An exposed leucine, lying on a β-sheet bordered by arginines, marked the centre of the site on the target, a GTP-binding protein TrmE N-terminal domain-containing protein from Gemmatimonadota. All structures and binding outcomes described here were computed, not measured.

The target sequence was: MLSDPIVALATPPGRSAVAVIRLSGAGAFDVASRCLRPFSRTPPRTARRAHLLHPITAELVDDVLAACFPAPRSYTGQDLVEISTHGGLLVPAEAVAALVAAGTRLAAPGEFTRRAVLNGKLDLVQAEATADLIDAGSPAQRRHALQQLERGLSRRSSSSRR

The starting 85-residue minibinder was: SALEELEEAHRDLIEALEAEPEDTTRIRRALREVMRDFAGGPGRVEIGRRFFHLRLEIMEEFDPDNERLNEAVYGVNTALVRAEQ

The predicted pose of the binder on its target:
Amino acid sequence: MLSDPIVALATPPGRSAVAVIRLSGAGAFDVASRCLRPFSRTPPRTARRAHLLHPITAELVDDVLAACFPAPRSYTGQDLVEISTHGGLLVPAEAVAALVAAGTRLAAPGEFTRRAVLNGKLDLVQAEATADLIDAGSPAQRRHALQQLERGLSRRSSSSRR
Amino acid sequence: SALEELEEAHRDLIEALEAEPEDTTRIRRALREVMRDFAGGPGRVEIGRRFFHLRLEIMEEFDPDNERLNEAVYGVNTALVRAEQ
Repeated sequence: MLSDPIVALATPPGRSAVAVIRLSGAGAFDVASRCLRPFSRTPPRTARRAHLLHPITAELVDDVLAACFPAPRSYTGQDLVEISTHGGLLVPAEAVAALVAAGTRLAAPGEFTRRAVLNGKLDLVQAEATADLIDAGSPAQRRHALQQLERGLSRRSSSSRR
Repeated sequence: SALEELEEAHRDLIEALEAEPEDTTRIRRALREVMRDFAGGPGRVEIGRRFFHLRLEIMEEFDPDNERLNEAVYGVNTALVRAEQ
């Protein structure tokens, strides 16, 4: 199962006031520490201001808000950092490039959600996920949906005391 | 609605600033003006950037360990992103 750190723009590219970049996986906080000054592990659902720097050139990319979500209480179930930058085309692209230079890779399409499903974080009550299982057009889709249902039920049962 | 969530998060931020021992009148006034302008419709990208700059200013000026304030800033940031979509 893949757990390497991945990064992607989580908001639509272009015309937004704020762009959100997600960085997640094993070593995500180490990658973040190479780019964010200061960097500390914030309590979940809190923000901290930081400068986002390119890890090699030390050039300032942006002033940002960062929020940390240690595993397993994150969107993916893995360590995760949300980084909010100014919007537009250039700044978010430069921020992603800096994080890639710091030791991540670009996420494949849907990869954050796929990790969320595999780690039992995605809510299985969503009618769309259940409908996809019923209407699955491939064995892989069915296998993943069944694993999601099984692990989602286990997550609710085994972690319900939290 | 997304705008209603932003309004609630904004109120939480105002209240967190009111709890500060420092005089936060200027920052609270600026936040109210930006929220009113954002809710008014046109120019949301530029107004949203001013909103973001105010949150950066708050994080610069106050105790970085003020968990209530930091949660309120996170809440506004998250709600604003949703409201833009």

The binder laid its third and fourth helices across the sheet, with its Phe52, Leu56 and Asn77 surrounding that leucine, target Leu65. Each candidate was made by editing the reference, the best binder at that point, and was compared with it.

The first candidate, Gly48Ile/Asn77His, gave a large predicted loss. Binder Gly48 had only grazed target Ala17, while Asn77 had rested on target Leu65 and hydrogen-bonded to target Ser84. The edited binder could not be placed reliably, so crowding by either larger side chain remained only a possible explanation.

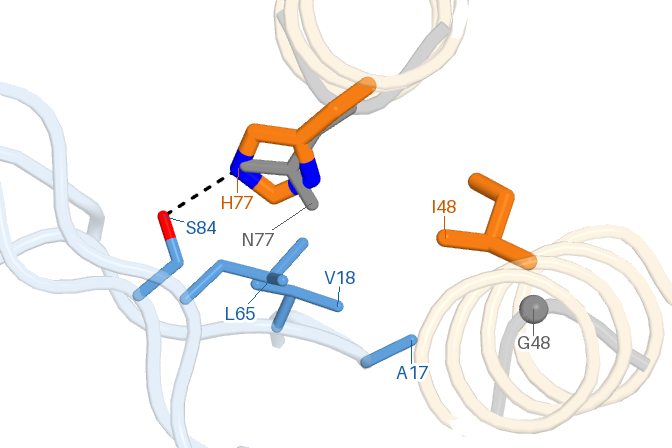
Asn77His/Gly48Ile near target Ala17, Val18, Leu65 and Ser84, with old side chains gray, new ones orange and target residues blue. These views use one predicted model apiece and draw its polar contacts as dashes; the text goes by what most predictions agree on, which may be fewer bonds.

Met59Arg/Pro64Asp sharply reduced predicted binding. Binder Arg59 reached target Leu65 but placed a positive charge against target Arg49. In the binder's loop, Asp64 lost the backbone hydrogen bond that proline had made to target Arg48. Charge repulsion or a looser loop could have been responsible.

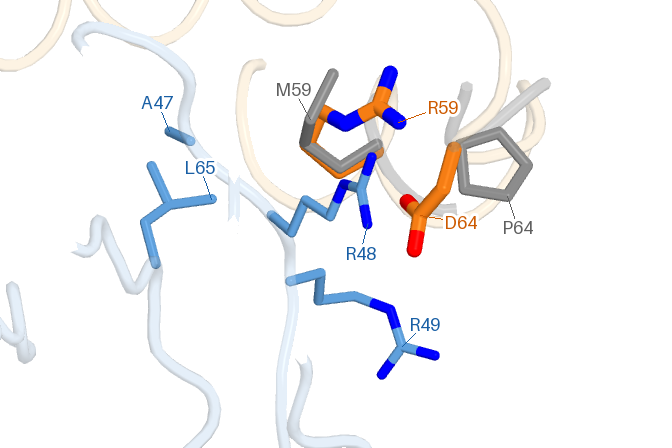
Met59Arg/Pro64Asp beside target Arg48, Arg49 and Leu65.

Gly48Ala/Tyr74Phe was expected to hurt binding greatly. Alanine, like glycine, scarcely met target Ala17. Binder Phe74 kept the ring's contacts with target Arg45, Thr46, Ala47, Ala67 and Phe69, but lacked the hydroxyl that had bonded to target Glu82. That bond was a plausible cause, although the two edits were not separated.

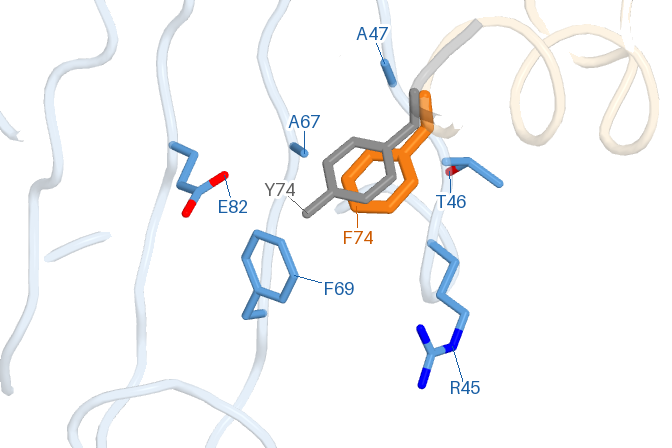
Tyr74Phe among target Arg45, Thr46, Ala47, Phe69 and Glu82.

With Glu60Asp/Glu84Arg, predicted binding fell steeply. The shorter binder Asp60 still touched target Arg49 but lost the salt bridge. Binder Arg84 gave up the glutamate's packing against target Ser16 and Ala17, along with its hydrogen bond to the Ala17 backbone.

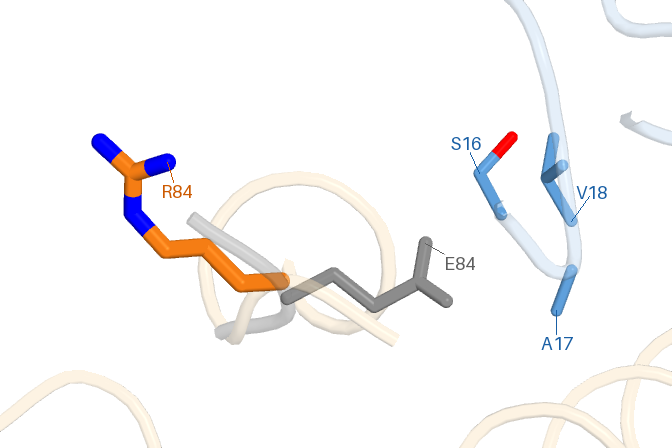
Glu84Arg beside target Ser16, Ala17 and Val18.

Arg49Gln/Tyr74Gln produced a large predicted loss. Binder position 49 stayed against target Ala17, but Gln74 retained only target Ala47 from the tyrosine's broad patch. The main-chain hydrogen bond between binder Asn70 and target Ala47 also disappeared, suggesting that the ring helped to seat this end of the helix.

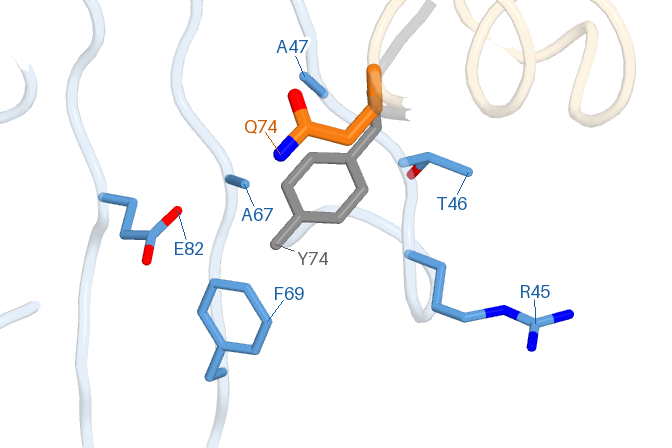
Tyr74Gln with target Ala47, Ala67, Phe69 and Glu82.

The single edit Leu56Phe strongly reduced predicted binding. Phenylalanine met the same target residues, Arg49, Asp63, Val64 and Leu65, but the backbone hydrogen bond to Arg49 was lost. The bulkier, rigid ring probably fitted this spot less well than leucine.

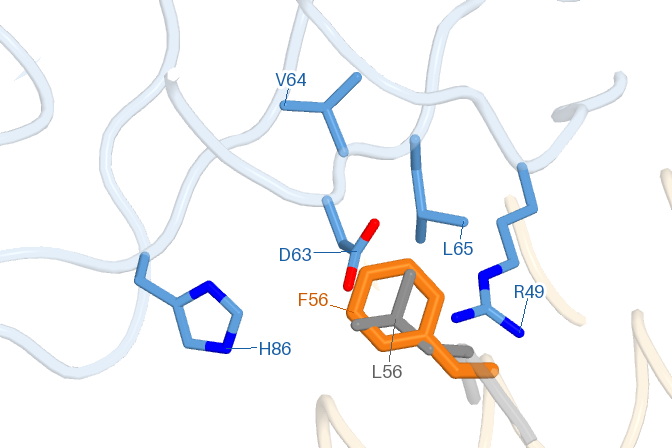
Leu56Phe against target Arg49, Asp63, Val64 and Leu65.

Leu80Asn/Glu84Lys left predicted binding about the same and was not kept. Neither new side chain held a lasting contact around target Ser16 to Val18, while binder Arg55 and Met59 gained packing against target Leu65. Those gains may have compensated, or the Glu84 contacts may have been dispensable, which would implicate Asp60 in the earlier loss.

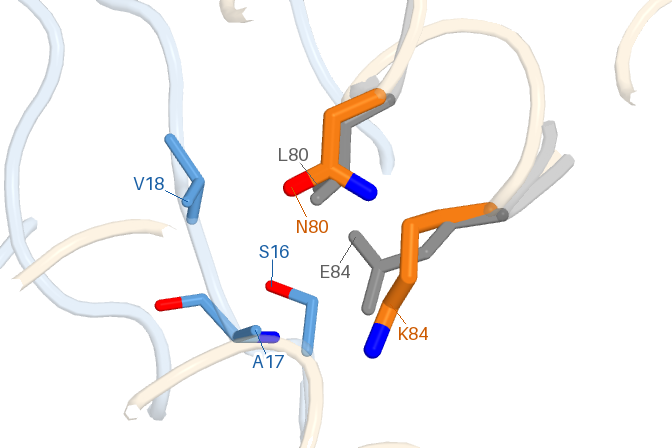
Glu84Lys/Leu80Asn near target Ser16, Ala17 and Val18.

Tyr74His, made alone, brought a large predicted loss. The smaller ring stayed against target Arg45, Thr46 and Ala47 but no longer reached Ala67, Phe69 or Glu82. Aromatic character was apparently insufficient without the reach of tyrosine.

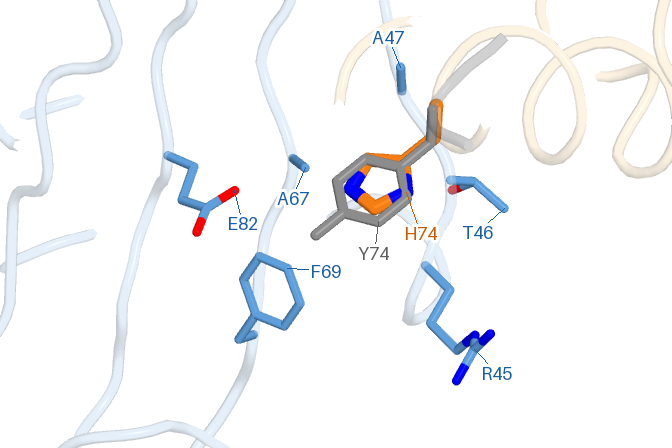
Tyr74His among target Arg45, Thr46, Ala47, Ala67, Phe69 and Glu82.

Predicted binding was reduced by Asn70Ile/Glu84Gln. Binder Ile70 preserved the packing against target Thr46 and the main-chain bond to target Ala47, and Gln84 hydrogen-bonded to the target backbone at both Ala17 and Val18. Elsewhere, binder His53 lost hold of target His86. The contacts at the edited positions did not clearly explain the loss.

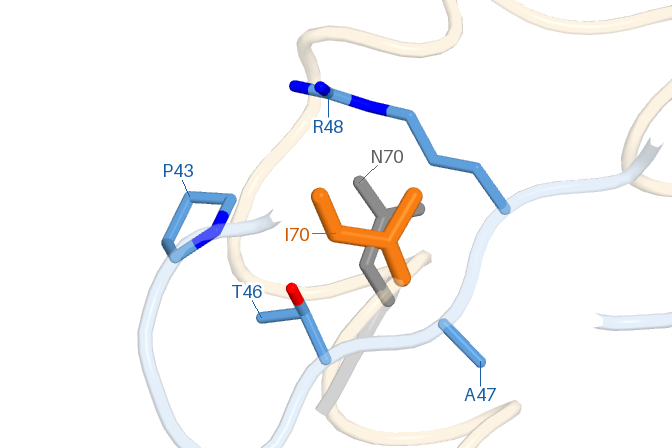
Asn70Ile beside target Thr46, Ala47 and Arg48.

Glu71Arg/Glu84Gln improved predicted binding and became the reference. Binder Arg71 lay against target Thr46, as glutamate had. Binder Gln84 touched target Ser16 and again bonded to the backbone of Ala17 and Val18. An amide can both donate and accept hydrogen bonds, which may suit exposed backbone, but the same edit had just accompanied a loss and could not be credited alone.

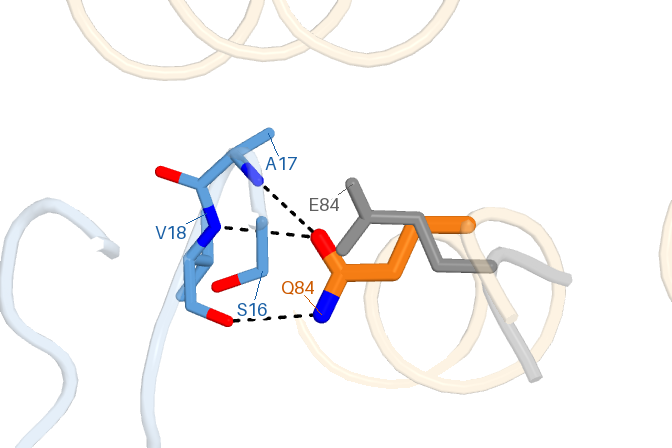
Glu84Gln alongside target Ser16, Ala17 and Val18.

On this background, Phe52Leu/Glu60Asp was expected to hurt considerably. Binder Leu52 kept target Val18, Leu65 and His86 but lost Ser84 and Thr85. This time binder Asp60 formed a salt bridge to target Arg49 that the reference lacked. Poorer coverage of the sheet was thus a reasonable explanation, though both candidates carrying Asp60 had fared badly.

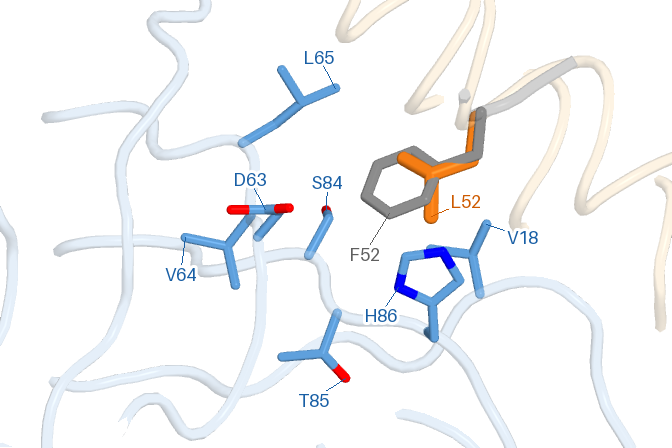
Phe52Leu over target Val18, Leu65, Ser84, Thr85 and His86.

His53Asp gave a predicted gain by itself and was carried forward. Aspartate kept the hydrogen bond to target His86 while giving up the packing between the rings. A compact carboxylate may have been a better partner for that histidine, and its charge may have suited the arginine-rich site.

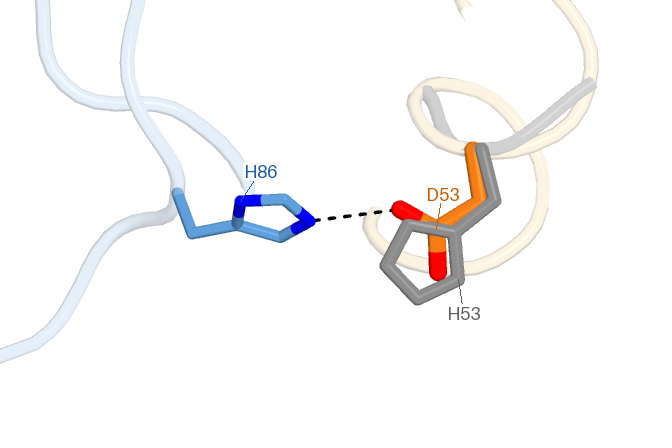
His53Asp facing target His86.

Asp65Glu made no appreciable difference to predicted binding, and the reference stood. Either acid formed a salt bridge with target Arg48, suggesting that this binder loop could accommodate the extra length. A new contact between binder Val45 and target Arg15 brought no evident benefit.

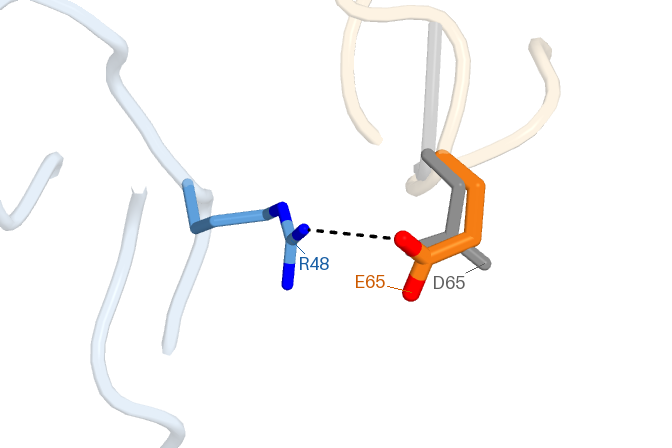
Asp65Glu next to target Arg48.

With Ala30Glu/Asp65Glu, predicted binding was essentially unchanged, and neither edit was retained. Binder position 30, on the second helix, made no persistent contact with the target in either form. Binder Glu65 again paired with target Arg48, although binder Pro64 slipped off that arginine.

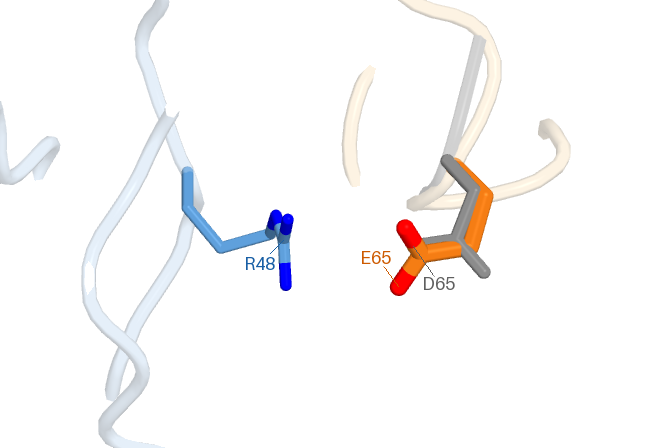
Asp65Glu with target Arg48.

Arg55Leu/Asn70Gln was expected to help, and this candidate became the reference. Binder Arg55 had only brushed target Val18 and Leu65, whereas leucine settled against Leu65 in a hydrophobic pairing. Binder Gln70 kept the contact with target Thr46 and the main-chain bond to Ala47, and extended to Arg48. Binder Gln84 regained target Ser16, while binder Pro64 and Glu67 lost their packing against target Arg48 and Pro43, respectively. Either edit could have supplied the gain.

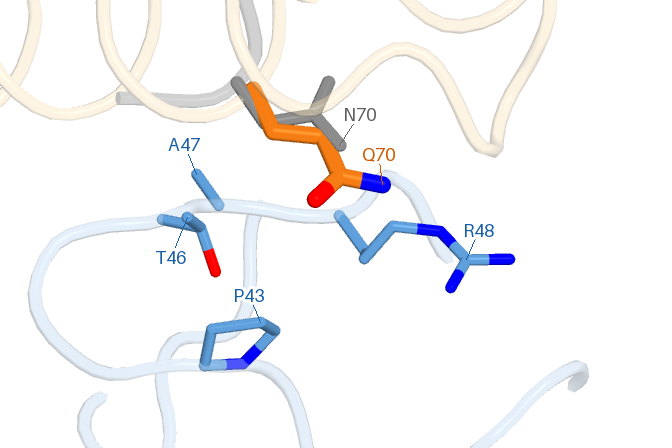
Asn70Gln near target Pro43, Thr46, Ala47 and Arg48.

Pro64Thr/Arg71Ala had little effect on predicted binding and was set aside. Before and after, binder position 64 only skimmed target Arg48, and position 71 only skimmed target Arg45 and Thr46. That Arg71 could be removed hinted that Gln84 had mattered more in their shared gain, although the background had since changed.

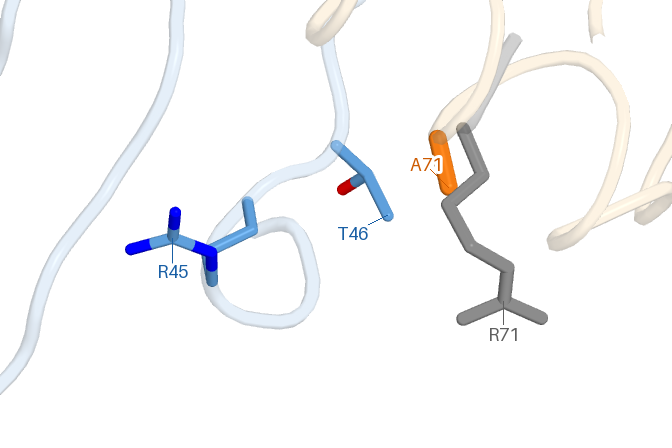
Arg71Ala beside target Arg45 and Thr46.

Phe52Met/Leu56Met led to a predicted loss. Binder Met56 retained all of leucine's neighbours, but Met52 no longer touched target Leu65. Two flexible chains may have filled the centre of the site less snugly than a ring and a branched side chain.

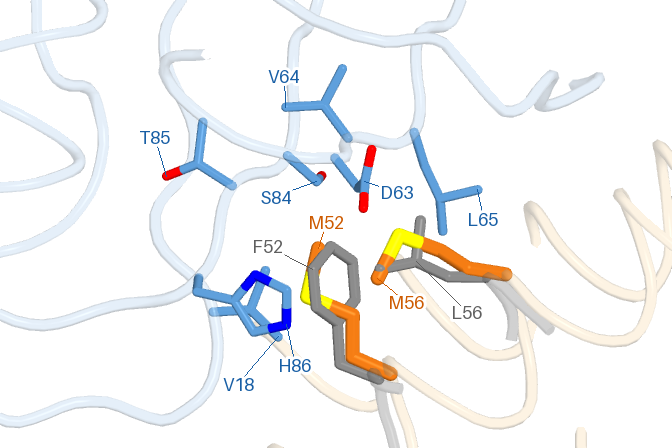
Phe52Met/Leu56Met over target Val18, Asp63, Val64, Leu65 and His86.

The best design overall carried His53Asp/Arg55Leu/Asn70Gln/Glu71Arg/Glu84Gln. Its predicted binding was greatly improved over the start, and its interface was modelled with confidence.

Its sequence was: SALEELEEAHRDLIEALEAEPEDTTRIRRALREVMRDFAGGPGRVEIGRRFFDLLLEIMEEFDPDNERLQRAVYGVNTALVRAQQ

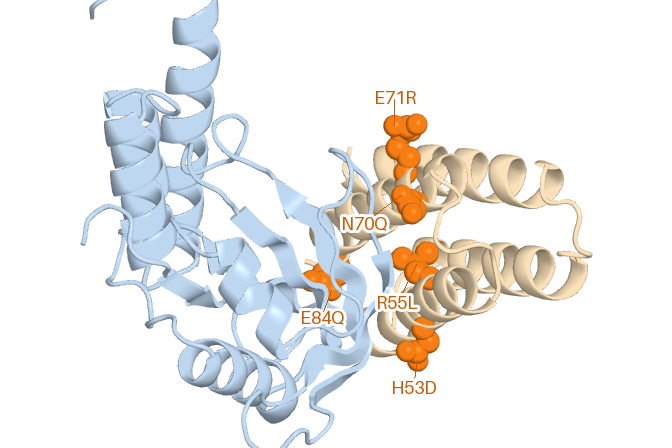
The final complex, with the target pale blue, the binder pale orange and side chains that differ from the start as orange spheres.

Taken together, the predictions favored a hydrophobic centre over target Leu65, built from binder Phe52, Leu55 and Leu56, with Asn77 alongside bonding to target Ser84. They also favored binder Tyr74 spanning target Arg45 to Ala47, Ala67 and Phe69. Its bond to target Glu82 was absent from the final model, so the role of the hydroxyl remained uncertain. Around this centre, the preferred binder residues were polar: Asp53 at target His86, Glu60 at target Arg49, Gln70 along target Thr46 to Arg48, and Gln84 at the target backbone of Ala17 and Val18. Binder positions 30, 65 and 71 tolerated change.

The clearest edits to avoid, on these predictions, were a bulky ring at binder position 56 and a shorter side chain at 74. Evidence from paired edits also argued against replacing Phe52, shortening Glu60, enlarging Gly48 or Asn77, and placing a positive charge at position 59 beside target Arg49.